Designing a minibinder against a DinI family protein

The target is a DinI family protein from Enterobacterales: MRVEVLFDKQAKVSQPVMAALANELQKKISPQFPNARFRVASSSSTLLQVTGTKDETEYQSIQSIIQEIWEDDSWVPVN

The starting binder is: SFAEAAALLRLYLTMLENRRDGGEKVKVTVVIRRGKETVEFRVTISEKYLEKVRKIAEKARQKGYEVEVRV

Computed backbone of the complex, before any changes:
Amino acid sequence: MRVEVLFDKQAKVSQPVMAALANELQKKISPQFPNARFRVASSSSTLLQVTGTKDETEYQSIQSIIQEIWEDDSWVPVN
Amino acid sequence: SFAEAAALLRLYLTMLENRRDGGEKVKVTVVIRRGKETVEFRVTISEKYLEKVRKIAEKARQKGYEVEVRV
Repeated sequence: MRVEVLFDKQAKVSQPVMAALANELQKKISPQFPNARFRVASSSSTLLQVTGTKDETEYQSIQSIIQEIWEDDSWVPVN
Repeated sequence: SFAEAAALLRLYLTMLENRRDGGEKVKVTVVIRRGKETVEFRVTISEKYLEKVRKIAEKARQKGYEVEVRV
């Protein structure tokens, strides 16, 4: 199972923000899904994608965790 | 930075738009501003997430951004 978050290069999101997101994703997802792979990077487009889940229930569970990460912005390093 | 705040908001709205859990959909416009910088997003999301969008907007306001949510 893979979680990929790509920020548009033109948004110029800083490495500290991208690293913090990668850490938060690992922290919240790996306990239930220890084989999950994560990628947070800059690219030519904006993408949030979860692939390689075994069924729709697992997909929705992962998406709910990711949504909670955004909704609790305590991990964001910018004040 | 404003650019980072806008990028995070874009991904959040994209994530909500990608949820496949059904229900009635609403068209939502979100505008984030600071000074002369303005970005507008138009998404279609399940109406059950509307309060969550309003909460995210309020958190951005607490960080000093001007945010408007239109339904």

Every structure and binding outcome described here is a computational prediction, not a measurement.

Round 1. Q: Binder Leu11 rests against target Val5, Phe7, Thr46 and Trp70, while binder Arg20 forms a salt bridge with target Glu56 and touches Tyr59. Would binding be better or worse after mutating Leu11 to Trp and Arg20 to Trp? A: Far worse, the prediction says, so the starting design remains the current lead. No reliable bound arrangement emerges. Crowding or the lost charge could be responsible, but neither mutation can be singled out.

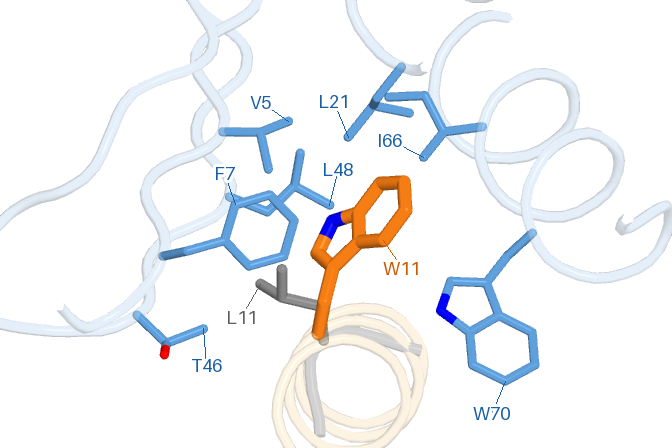
Leu11 to Trp near target Val5, Phe7 and Trp70, with the old side chain gray, the new one orange and target residues blue. The close-ups each come from a single predicted structure, whose polar contacts are dashed; the text goes by what most predictions agree on, which may be fewer bonds.

Round 2. Q: Binder Glu4 touches target Val13 and hydrogen-bonds to the backbone and side chain of Ser14. I need a binder at least as good as the current lead. Does Glu4 to Lys clear that bar? A: No, it is predicted to fall far short. The binder can no longer be placed with confidence, perhaps because lysine cannot accept the hydrogen bonds that glutamate does.

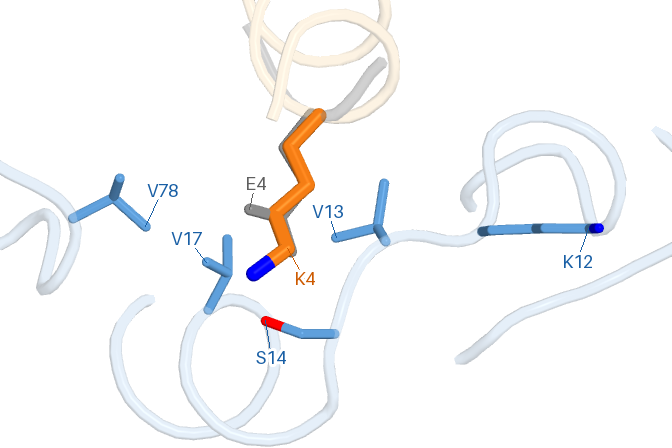
Glu4 to Lys, laid onto the earlier pose, near target Val13 and Ser14.

Round 3. Q: Binder Arg19, in a loop, hydrogen-bonds to target Gln60, Ser64 and Gln67 and touches Gln63. Could Arg19 to Ala cost the binder some grip? A: Yes, the modelled grip loosens. Alanine makes no lasting contact, and some packing against target Trp70 and Glu71 disappears. A new backbone hydrogen bond from binder Arg20 to target Gln60 apparently cannot compensate.

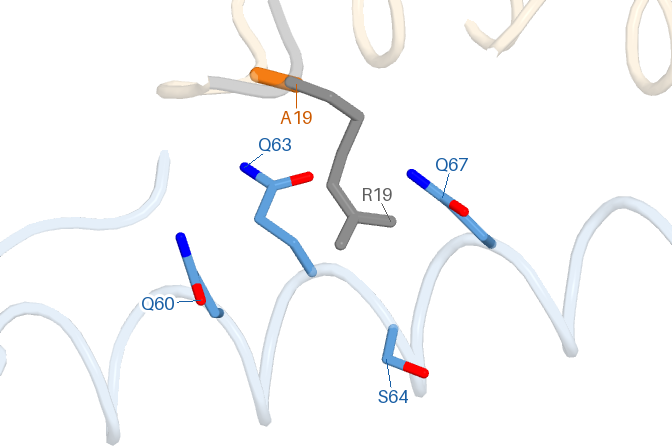
Arg19 to Ala near target Gln60, Gln63, Ser64 and Gln67.

Round 4. Q: Binder Leu11, on the first helix, contacts target Val5, Phe7, Thr46 and Trp70. Should Leu11 to Phe be considered a downgrade? A: No, it is predicted to be essentially a lateral move, and the current lead stays. The ring also reaches target Leu47 and Leu48, but binder Ala7 loses target Phe7 and binder Ile56 loses target Glu71. The gains and losses may cancel.

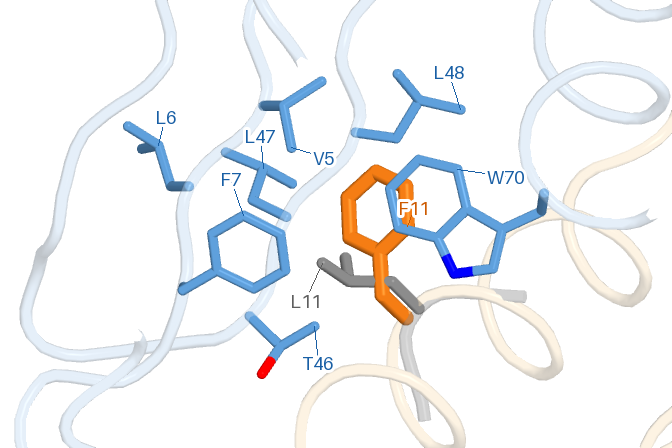
Leu11 to Phe near target Val5, Phe7, Leu47 and Leu48.

Round 5. Q: Binder Glu4 engages target Val13 and Ser14, while Lys52, on the binder's second helix, forms a salt bridge with target Glu71. Would binding be better or worse after Glu4 to Asp and Lys52 to Arg? A: Better, by prediction, and both mutations carry forward. Aspartate keeps the Ser14 bonds and touches target Val17 instead of Val13, while arginine keeps the salt bridge. Binder Leu8 gains target Val17 and Val76. The shorter acid may let the helix settle closer, though either mutation could account for the gain.

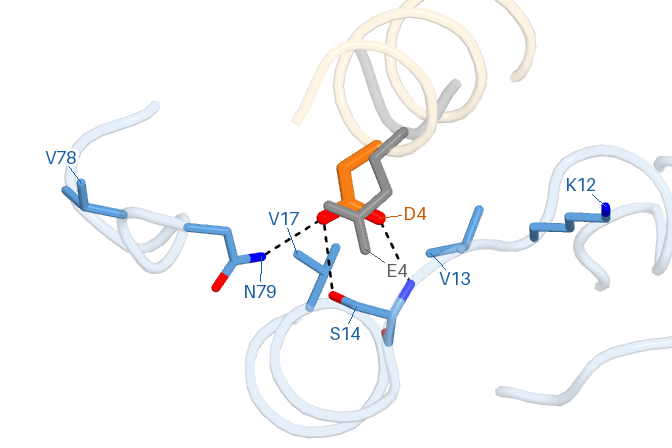
Glu4 to Asp near target Val13, Ser14 and Val17.

Round 6. Q: Binder Leu11 sits in the largely nonpolar patch of target Val5, Phe7, Thr46 and Trp70. Is Leu11 to Met at least as good as the current lead? A: Yes, it surpasses it in the prediction and takes its place. Methionine keeps those contacts and adds target Leu47 and Leu48. Its flexibility probably gives it the reach of phenylalanine without disturbing neighboring contacts.

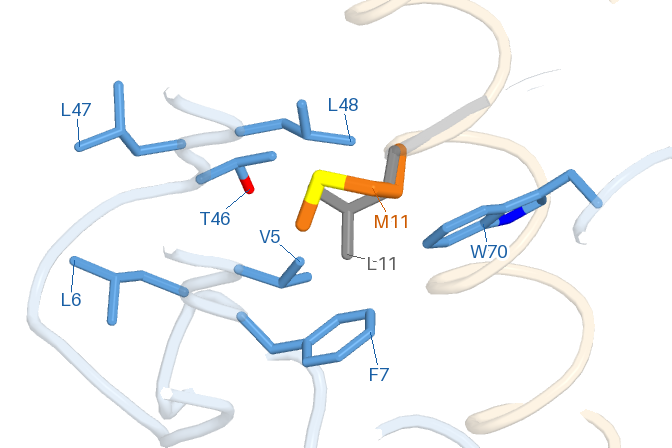
Leu11 to Met near target Val5, Phe7, Leu47 and Leu48.

Round 7. Q: Binder Ala5, on the first helix, has no consistent contact with the target. Could Ala5 to Trp weaken the binder's hold? A: Yes, the hold is expected to loosen. Tryptophan touches target Asp73, and binder Asn18 gains a hydrogen bond to the backbone of target Leu48. These added contacts do not explain the decline.

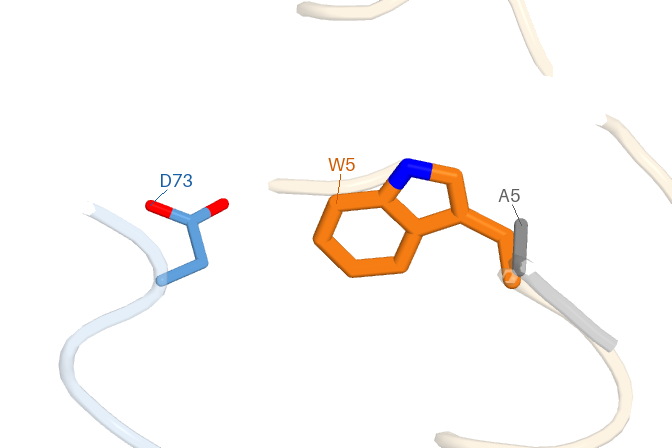
Ala5 to Trp near target Asp73.

Round 8. Q: Binder Lys59, on the second helix, hydrogen-bonds to the backbone of target Glu71. Should we regard Lys59 to Thr as a downgrade? A: Yes, a predicted downgrade. Threonine touches target Trp70 instead, and the binder shifts, with its Leu8 leaving target Val17 and Trp70 for Trp75. Lysine's length or charge may help position the helix.

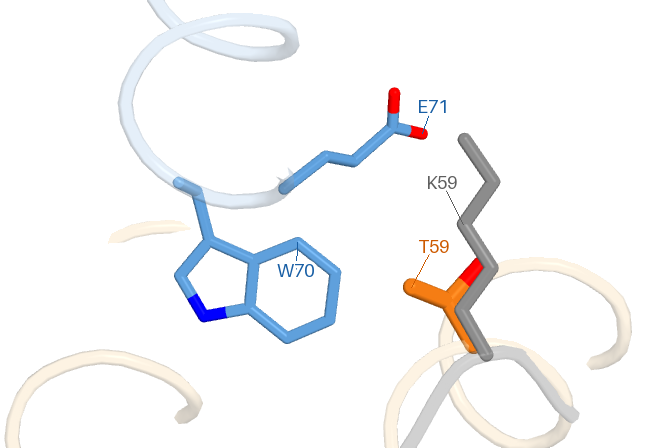
Lys59 to Thr near target Trp70 and Glu71, with the old binder laid onto the new pose.

Round 9. Q: Binder Met15, on the first helix, lies against target Leu48, Ile66, Gln67 and Trp70. Would the binder bind better or worse after Met15 to Phe? A: Neither, predicted binding is similar, and methionine stays. The ring adds target Gln63, but binder Leu8, Met11 and Leu16 give up interactions. The extra bulk seems to cost about as much as it brings.

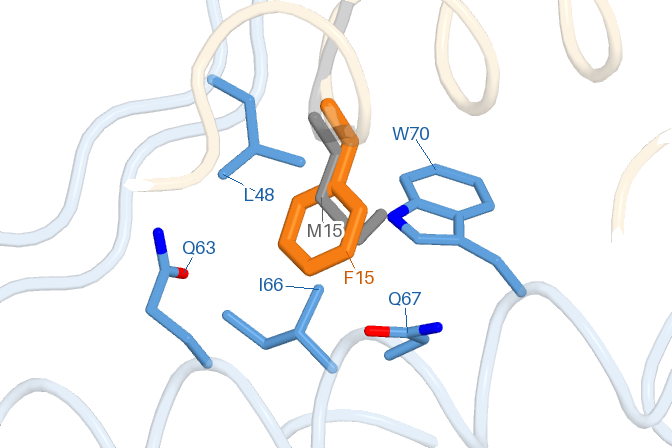
Met15 to Phe near target Leu48, Gln63, Ile66 and Trp70.

Round 10. Q: Binder Asn18, at the end of the first helix, only grazes target Leu48. Does Asn18 to Tyr at least match the current lead? A: No, it is expected to fall short. Tyrosine merely brushes target Leu48 and Tyr59, and such faint contacts leave the cause unclear.

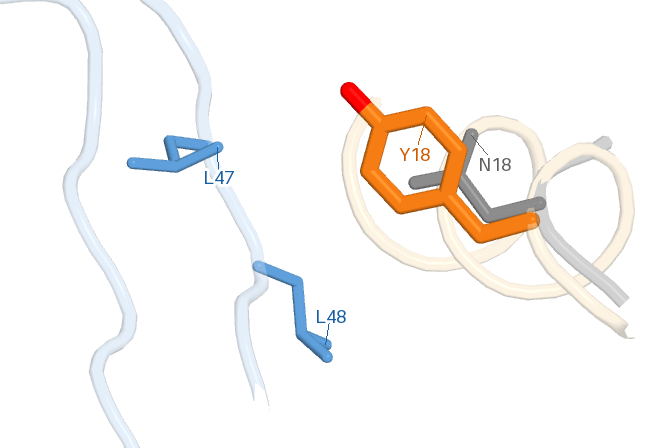
Asn18 to Tyr near target Leu47 and Leu48.

Round 11. Q: Binder Tyr12, on the first helix, leans on target Trp70 and Glu71 and hydrogen-bonds to the latter. Could Tyr12 to Phe cost some grip? A: Yes, the predicted grip loosens greatly. The ring keeps both neighbors but loses the hydrogen bond, and binder Met15 loses target Trp70. A ring beside this glutamate probably needs a hydroxyl to offer it a polar partner.

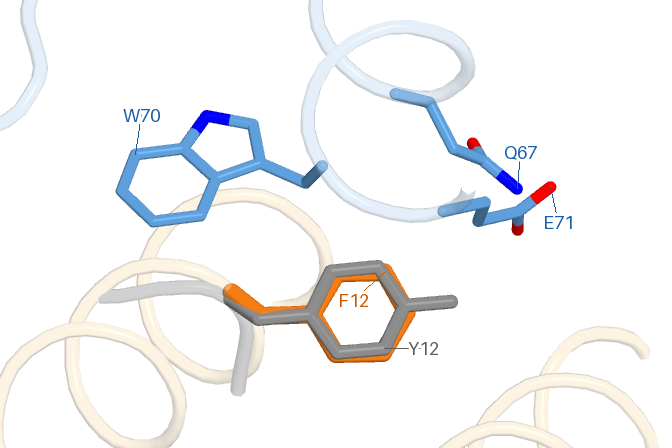
Tyr12 to Phe near target Trp70 and Glu71.

Round 12. Q: Binder Leu8, on the first helix, touches target Phe7, Val17, Trp70 and Val76, and its backbone hydrogen-bonds to Trp70. Is Leu8 to Lys a step down from the current lead? A: Yes, a large one in the prediction. Lysine bonds to the Trp70 backbone and still touches Trp70 and Val76, but loses Phe7 and Val17. A charge likely suits these greasy surroundings poorly.

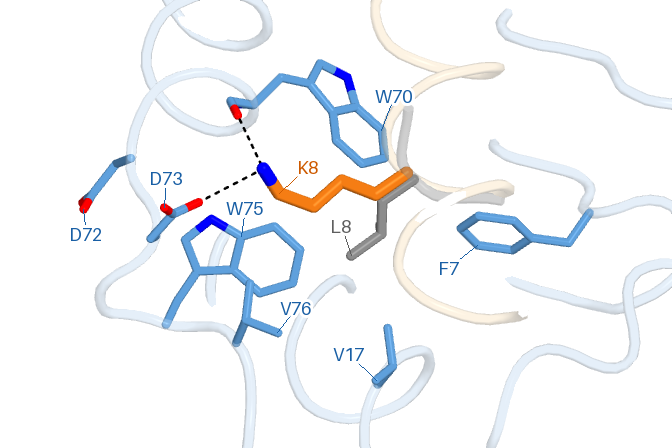
Leu8 to Lys near target Phe7, Val17, Trp70 and Val76.

Round 13. Q: Binder Lys59 reaches the backbone of target Glu71 with a hydrogen bond. Would binding improve or worsen after Lys59 to Asn? A: It worsens sharply, as modelled. Asparagine still bonds to that backbone, but the binder shifts, its Asp4 losing a hydrogen bond to target Ser14 and its Leu8 losing target Val17. Taken with the threonine result, this suggests that length or charge matters beyond the bond itself.

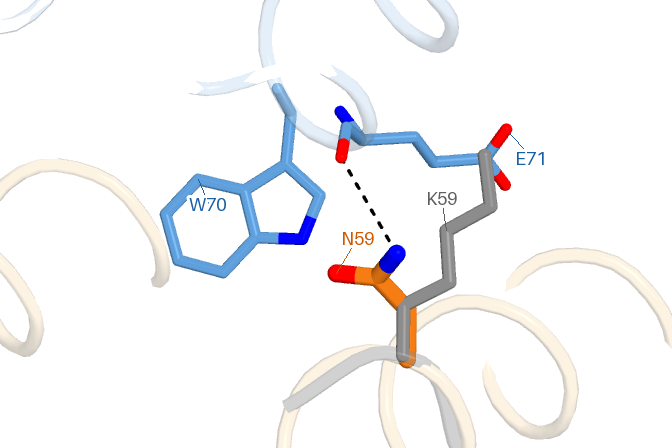
Lys59 to Asn near target Trp70 and Glu71, with the old binder laid onto the new pose.

Round 14. Q: Binder Tyr12 touches target Trp70 and Glu71, hydrogen-bonding to the glutamate. Does Tyr12 to Lys measure up to the current lead? A: No, its computed binding falls far short. Lysine touches only Trp70 and forms no salt bridge with Glu71, while binder Leu8 loses its hold on Trp70. The mutation seems to surrender tyrosine's interactions without replacing them.

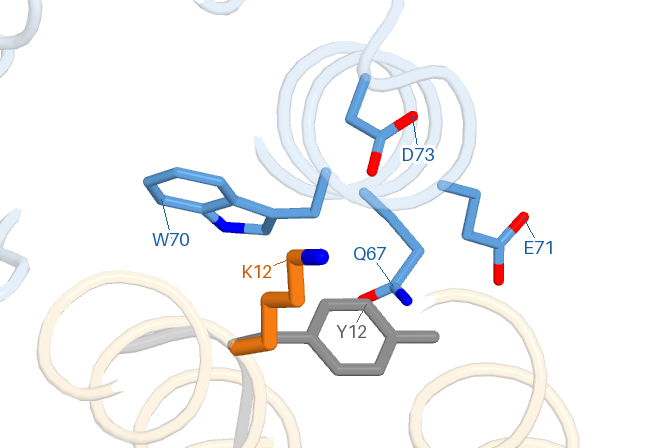
Tyr12 to Lys near target Trp70, Glu71 and Asp73.

Round 15. Q: Binder Tyr12 rests on target Trp70 and bonds to Glu71. Could Tyr12 to Leu cost the binder some grip? A: No, the predicted grip tightens, and this becomes the current lead. Leucine leaves Glu71 and nestles against target Ile66, Gln67 and Trp70. Binder Leu8 trades target Val17 and Trp70 for Trp75, while binder Leu9 and Thr14 gain target Trp70 and Leu47, respectively. The hydrogen bond appears dispensable when the side chain finds new nonpolar packing, which neither phenylalanine nor lysine does.

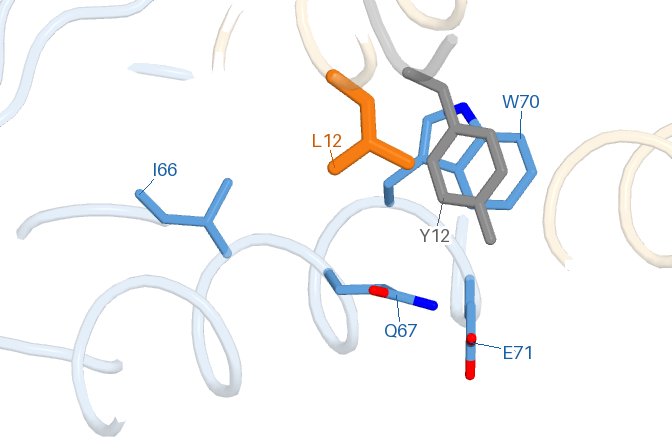
Tyr12 to Leu near target Ile66, Gln67, Trp70 and Glu71.

Round 16. Q: Binder Met15 now touches target Leu48, Gln63 and Ile66, its backbone bonding to Gln63, and binder Asn18 hydrogen-bonds to the backbone of target Leu48. Should Met15 to Phe with Asn18 to Gln count as a downgrade? A: Yes, a large predicted downgrade. Phenylalanine adds target Gln67 and Trp70, but both hydrogen bonds vanish and glutamine only skims Leu48. The binder shifts, and its Leu12 loses target Ile66. The larger side chains may unseat the helix. Round 9 tests phenylalanine on a different lead, so neither mutation takes the blame alone.

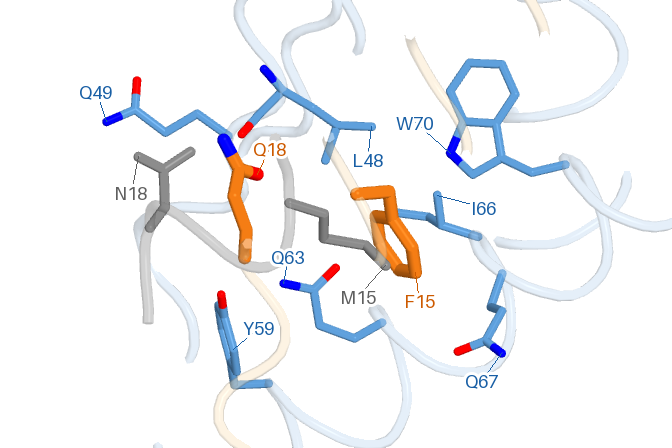
Met15 to Phe and Asn18 to Gln near target Leu48, Gln63, Ile66 and Trp70.

The best design comes from round 15 and is predicted to bind far better than the start. It carries Glu4 to Asp, Leu11 to Met, Tyr12 to Leu and Lys52 to Arg: SFADAAALLRMLLTMLENRRDGGEKVKVTVVIRRGKETVEFRVTISEKYLERVRKIAEKARQKGYEVEVRV

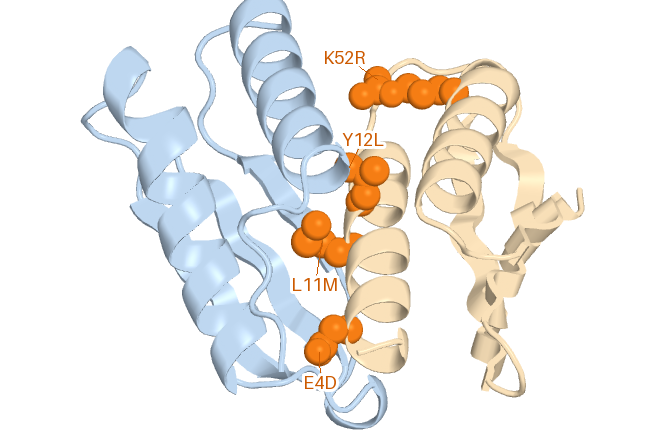
The final complex, with the target pale blue, the binder pale orange and side chains that differ from the start as orange spheres.

Against this target, the predictions favor a first helix with a nonpolar, nonaromatic face. Binder Leu8 meets target Phe7 and Trp75, and flexible binder Met11 fits against target Val5, Phe7 and Leu48. Binder Leu9, Leu12 and Met15 together cover the surface around target Ile66 and Trp70.

Around that core, the favored design has polar anchors: an acid at binder position 4 for target Ser14, asparagine at 18 for the target's Leu48 backbone, and arginine at 19, which ends up paired with target Glu56. On the binder's second helix, Ile56 adds packing, while the long, basic Arg52, Lys59 and Lys63 line the target from Gln67 to Asp73.

The predictions disfavor lysine at binder positions 4, 8 and 12, phenylalanine at 12, short side chains at 19 and 59, and large rings at 5 and 18. Phenylalanine alone at 11 or 15 reaches more of the target but brings no expected gain in binding.